A protein surface that mixes greasy side chains with charged ones poses an awkward chemical problem: a binder has to cover the hydrocarbon without stripping water from charges it cannot pair. The site considered here was such a surface, on an Asp23/Gls24 family envelope stress response protein from Dictyoglomus, and the binder was a nanobody. Every structure and outcome that follows came from a structural model, so these are plausible predictions that no experiment has checked.

The target sequence was: MKEELSYGSVNISKEVIAIIAGIAAQEIEGVAQVGESIASFVKLVSGIPIGRGLKVELIDKDVYIKIPVYVKQNVFFPDVARDIQTHVKEVVESMTGLNVREVNVIIKGVILGKKREEEKVK

The starting nanobody was: EVQLVESGGGLVQPGGSLTLSCAASGFTFSYGMMAWYRQAPGKKRELVAGIMNSGRTGYADSVKGRFTISRDNAKNSVYLQMNSLRAEDTAVYYCAAIIFSSAEGSYEEYWGQGTLVTVSS

Residues were numbered sequentially along each chain, without an antibody scheme. At the start, the binder's Met33, Ala35, Leu47, Met52, Arg56 and Ile98 gathered around a hydrophobic patch made of target Ile38, Phe41, Val42 and Val45. The rest of the interface fell to CDR3, which reached target Lys14, Glu15, Arg52 and Lys55. Each variant was made from, and compared with, the best design so far, its parent.

With F100N/G105E, the modelled interface deteriorated sharply. In the parent's CDR3, Phe100 lay against target Lys14, Glu15 and Ala18, and Gly105 made a backbone hydrogen bond to target Val56. The variant could not be placed reliably. Losing the ring may have uncovered the helix, while a side chain at 105 may have hindered a close approach to the strand.

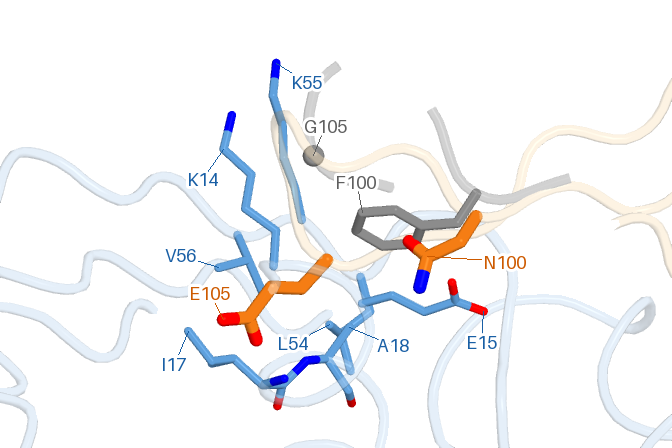
F100N/G105E laid onto the parent's pose near target Lys14, Glu15, Ala18 and Val56, with old side chains gray, new ones orange and target residues blue. Only one of the repeated predictions is pictured each time, with dashes for its possible hydrogen bonds; the text goes by what most predictions agree on, which may be fewer bonds.

I98L/S106T, also in CDR3, made the modelled interface deteriorate. Ile98 had rested on target Ile38 and Phe41, and Ser106 on target Lys55. Both substitutions were conservative, one moving a branch and the other adding one, so shape may have mattered, but there was no dependable pose to inspect.

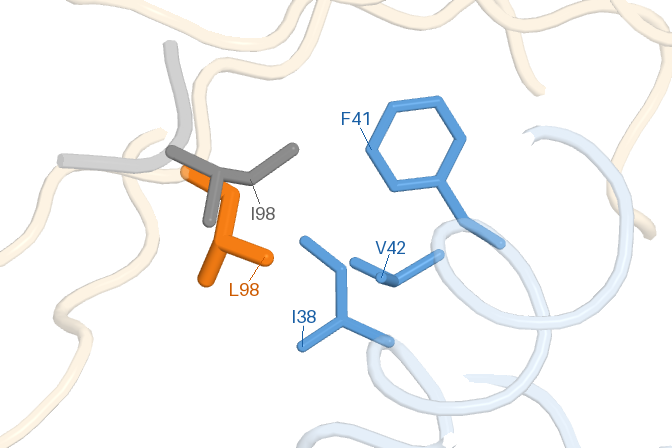
I98L beside target Ile38, Phe41 and Val42.

R56F/Y107W improved the modelled interface and became the parent. In CDR3, Tyr107 had touched target Glu15 and Ile50, hydrogen bonding to the former. Tryptophan gave up that bond but kept both neighbours and reached target Ile19. In CDR2, Phe56 only grazed target Val45, where arginine had packed. The broader indole therefore seemed the likelier source of the gain, though neither substitution was tested alone.

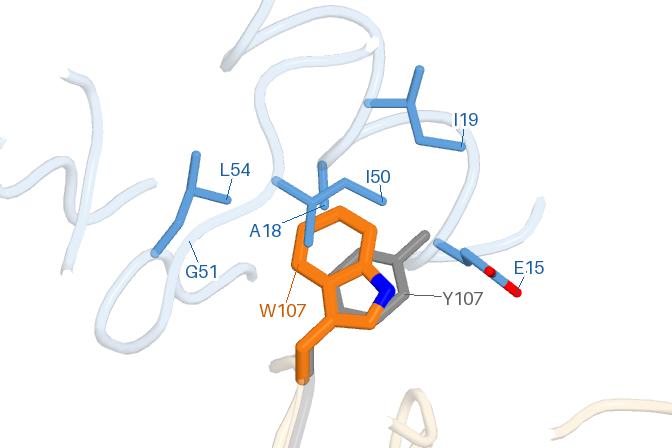
Y107W among target Glu15, Ile19 and Ile50.

S106M/W107I brought a large deterioration in the modelled interface, and no clear binding arrangement emerged. Trp107 had spanned target Glu15, Ile19 and Ile50, a surface that isoleucine was probably too small to cover. Methionine also put a long nonpolar chain where a small serine had met target Lys55.

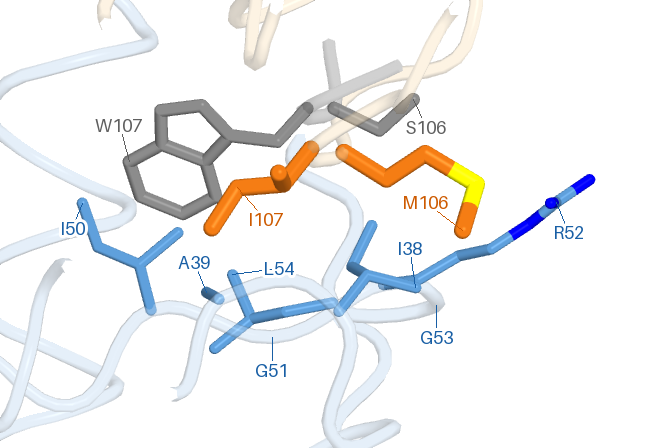
S106M/W107I laid onto the parent's pose near target Ile50, Arg52 and Leu54.

Under T57I/E109Y, the modelled interface deteriorated. Glu109 in CDR3 had leaned on target Ile38 and formed a salt bridge with target Arg52. Tyrosine still lay against the arginine but had no charge to offer it. Position 57 in CDR2 merely brushed target Val45 either way. Binder Met52 traded target Val42 for Phe41, and binder Glu104 gained a salt bridge to target Lys55, apparently without making up the loss.

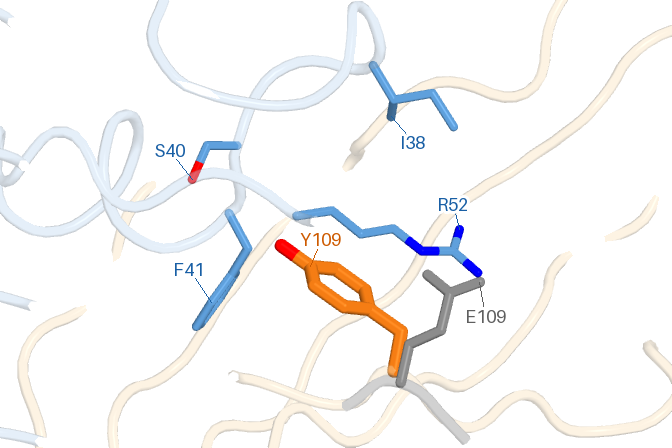
E109Y with target Ile38, Phe41 and Arg52.

The variant W107Y/E109R saw the modelled interface deteriorate severely, leaving its placement uncertain. It returned position 107 to the smaller ring and put a positive charge where glutamate had paired with target Arg52. Repulsion between the two arginines was a reasonable suspect, perhaps compounded by lost packing on target Ile19.

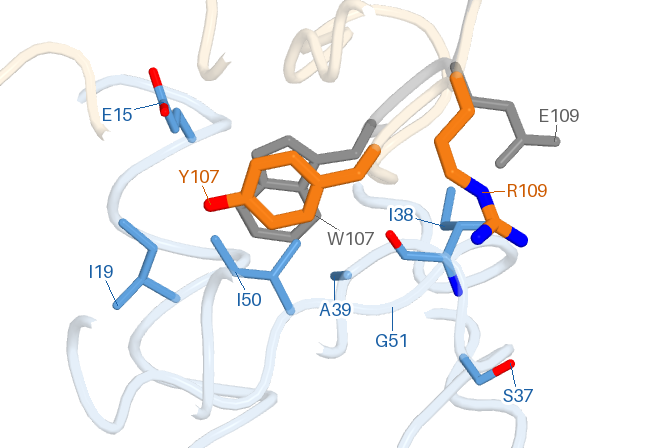
W107Y/E109R laid onto the parent's pose near target Glu15, Ile19, Ile38 and Ile50.

For G50A/E109N, the modelled interface deteriorated greatly. No trustworthy pose was obtained, but neutral asparagine could not have reproduced the salt bridge to target Arg52. Gly50 in CDR2 had sat just within reach of target Phe41, so an added methyl might also have crowded that ring.

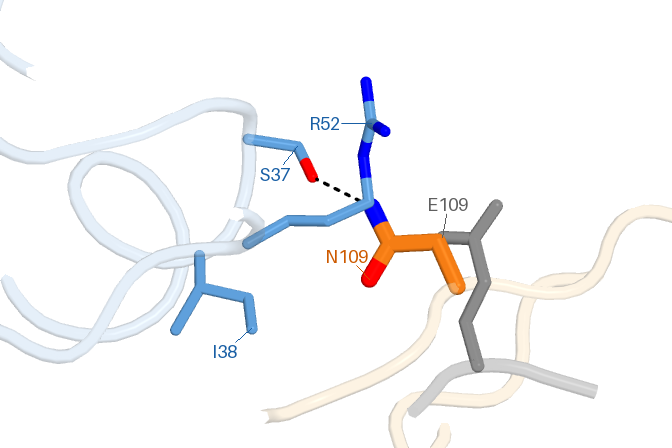
E109N next to target Ser37, Ile38 and Arg52.

M52L/E108Q left the modelled interface essentially unchanged, and the parent was kept. Met52 in CDR2 had covered target Val42 and Val45; leucine covered both and added Phe41. Position 108 in CDR3 had no lasting contact before or after. One aliphatic side chain could apparently stand in for another on this helix, and the extra contact brought no evident benefit.

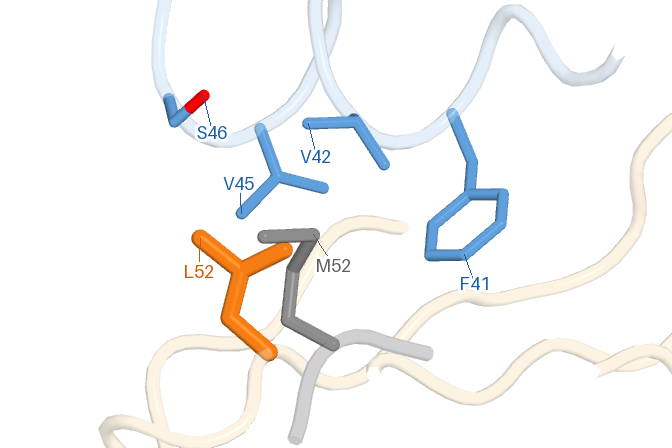
M52L against target Phe41, Val42 and Val45.

After M34W/F100Y, the modelled interface deteriorated badly, with no settled pose. Met34 in CDR1 had hardly touched target Phe41; this position usually points into the nanobody's core, where tryptophan might not fit. Tyrosine added a hydroxyl to the ring that had lain on target Lys14, Glu15 and Ala18, and burying a hydroxyl without a partner is costly.

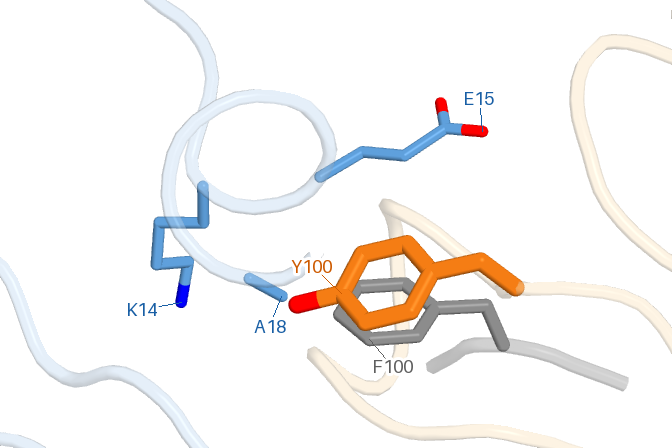
F100Y beside target Lys14, Glu15 and Ala18.

F100Y/E104W caused a steep deterioration of the modelled interface. Glu104 in CDR3 had only skimmed target Lys55 and Val56, and the new contacts could not be determined. Two poor variants now shared Tyr100, which suggested that the helix preferred a plain phenyl ring, although each also carried a bulky new tryptophan.

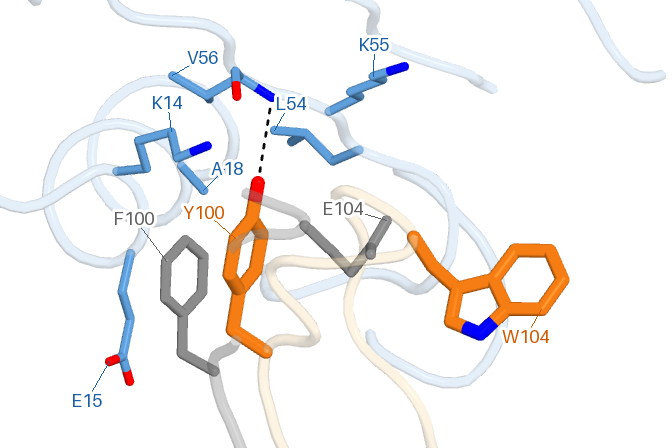
F100Y/E104W with target Lys14, Glu15, Ala18, Lys55 and Val56.

With F56R/I98T, the modelled interface improved greatly, and both substitutions were carried forward. The restored Arg56 packed against target Val45 and donated a hydrogen bond to its backbone, which a phenylalanine side chain cannot do. Ile98 had touched target Ala39 and Phe41 in this parent, whereas threonine kept only Ala39. Binder Met33 also let go of target Phe41, and binder Ser106 loosened from target Lys55. The hydrogen bond may have helped, as may a smaller, more polar residue beside the target loop, but the contacts did not fully explain so large a gain.

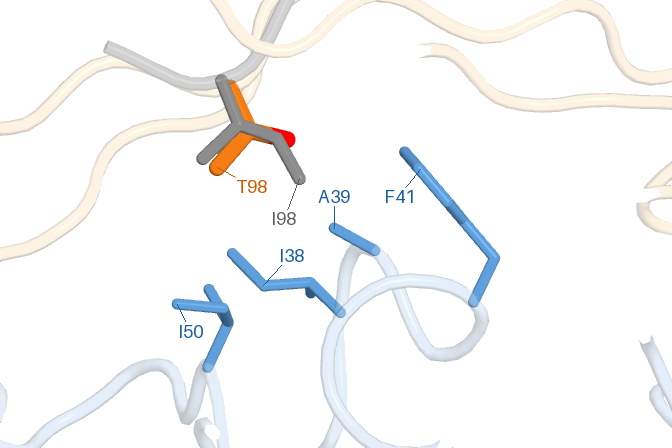
I98T among target Ile38, Ala39, Phe41 and Ile50.

M33W/R56T made the modelled interface deteriorate markedly. In CDR1, tryptophan kept methionine's contacts with target Val42 and Ile50 and added Phe41. Thr56 still touched target Val45 but lost the hydrogen bond. Meanwhile, binder Met52 came off target Val42 and binder Thr98 off target Ala39, so the large ring may have gained its contact at its neighbours' expense.

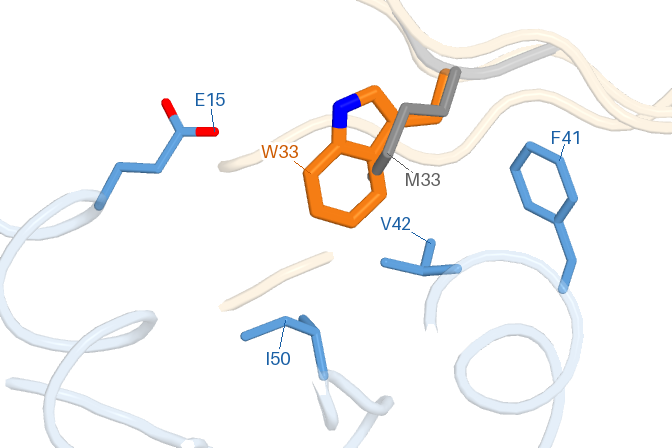
M33W near target Phe41, Val42 and Ile50.

In S106R/E109D, the modelled interface deteriorated heavily. The shorter Asp109 preserved both the contact with target Ile38 and the salt bridge to Arg52. Arg106, however, brought a positive charge close to target Lys55, which serine had only grazed, making repulsion the more visible problem. Binder Thr98 also lost target Ala39, while binder Met33 regained target Phe41.

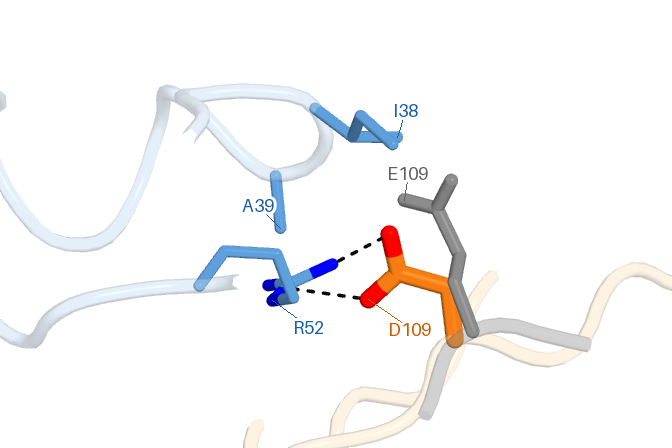
E109D beside target Ile38, Ala39 and Arg52.

R56S/G105E led to a major deterioration in the modelled interface. Serine lost arginine's hydrogen bond and most of its contact with target Val45. Glu105 retained the backbone bond to target Val56 and paired with Lys14, but pressed against the like charge of target Glu57. Although a few contacts formed elsewhere, binder Ser102 lost its bond to target Lys14 and binder Glu109 its bridge to target Arg52. The new salt bridge seemed to come at the price of a wider rearrangement.

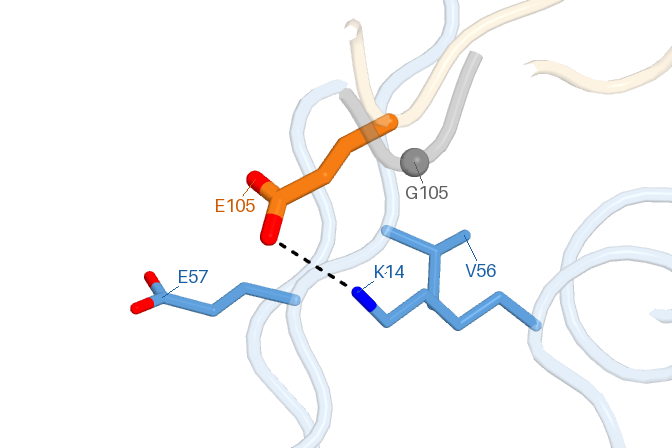
G105E with target Lys14, Val56 and Glu57.

M33H/G58F produced an improvement in the modelled interface and became the parent. Gly58 in CDR2 had made only glancing contacts with target Val45, Val121 and Lys122. Phenylalanine settled onto target Phe41, Leu44 and Val45, a nonpolar helical face well suited to an aromatic ring. His33 kept target Val42 but gave up Ile50, and binder Thr98 picked up target Ile38. The added covering at 58 was an attractive explanation, though it could not be separated from the histidine's effect.

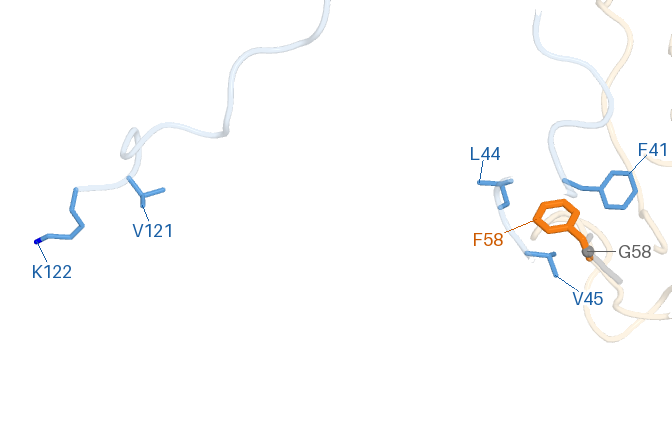
G58F near target Phe41, Leu44 and Val45.

With H33F/E104S, the modelled interface deteriorated drastically, and the binder's position became unclear. His33 had rested on target Val42, while Glu104 had been at the fringe of target Lys55 and Val56. Like tryptophan earlier, phenylalanine may have been too bulky at 33; removing a negative charge near the lysine may also have contributed.

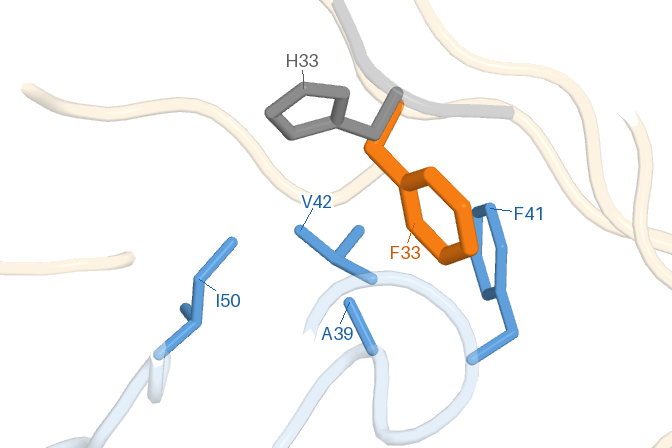
H33F laid onto the parent's pose near target Ala39, Phe41, Val42 and Ile50.

F58M/E109K made the modelled interface deteriorate profoundly. Without a credible pose, the reasons could only be inferred. Flexible methionine replaced the ring that had covered target Phe41, Leu44 and Val45, and lysine reversed the charge facing target Arg52.

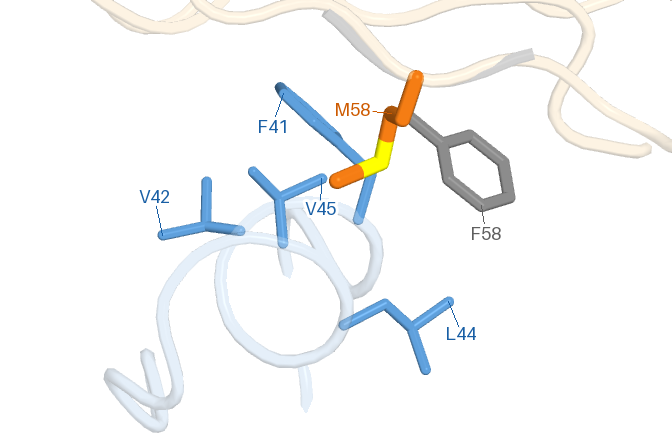
F58M laid onto the parent's pose beside target Phe41, Leu44 and Val45.

For I51W/G105Y, the modelled interface deteriorated by a wide margin, and no convincing complex formed. Ile51 in CDR2 had scarcely reached target Phe41, so tryptophan may have disturbed the nanobody's own packing. Tyrosine placed a large ring where glycine had bonded backbone to backbone with target Val56, and may have strained that approach.

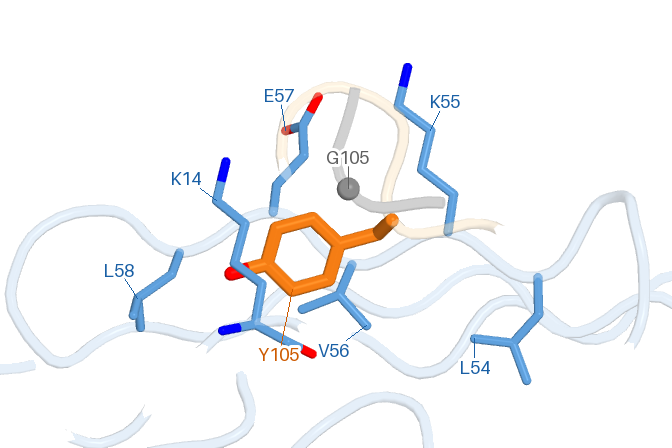
G105Y laid onto the parent's pose near target Lys14, Lys55, Val56 and Glu57.

The best design overall carried M33H/G58F/I98T/Y107W, with arginine at 56 as at the start. Its modelled interface was greatly improved over the starting one and was predicted with confidence.

Its sequence was: EVQLVESGGGLVQPGGSLTLSCAASGFTFSYGHMAWYRQAPGKKRELVAGIMNSGRTFYADSVKGRFTISRDNAKNSVYLQMNSLRAEDTAVYYCAATIFSSAEGSWEEYWGQGTLVTVSS

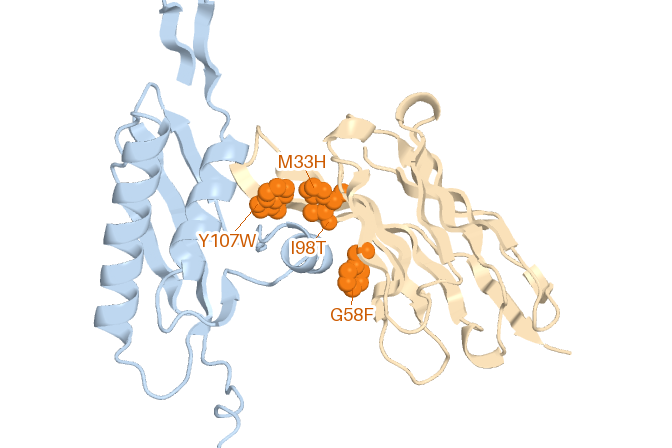
The whole final complex, with the target pale blue, the binder pale orange and the side chains that differ from the start as orange spheres.

So what did this target want from a binder? Over the helix bearing target Phe41, Val42, Leu44 and Val45, the predictions favored a largely nonpolar cover: binder Phe58, methionine or leucine at 52, and Ala35 and Leu47, with Arg56 hydrogen bonding to the target backbone. Beside that cover they favored the modest, more polar His33 and Thr98. Along CDR3 they favored Phe100 against target Lys14, Glu15 and Ala18, Trp107 over target Glu15 and Ile50, Ser102 and Gly105 bonding to target Lys14 and Val56 respectively, and a negative charge, Glu109, facing target Arg52.

Because substitutions came in pairs, the warnings were provisional. Still, the predictions argued against bulkier rings at binder position 33, polar replacements for Phe100, side chains at 105, a positive charge beside target Lys55, and removing or reversing the charge at 109.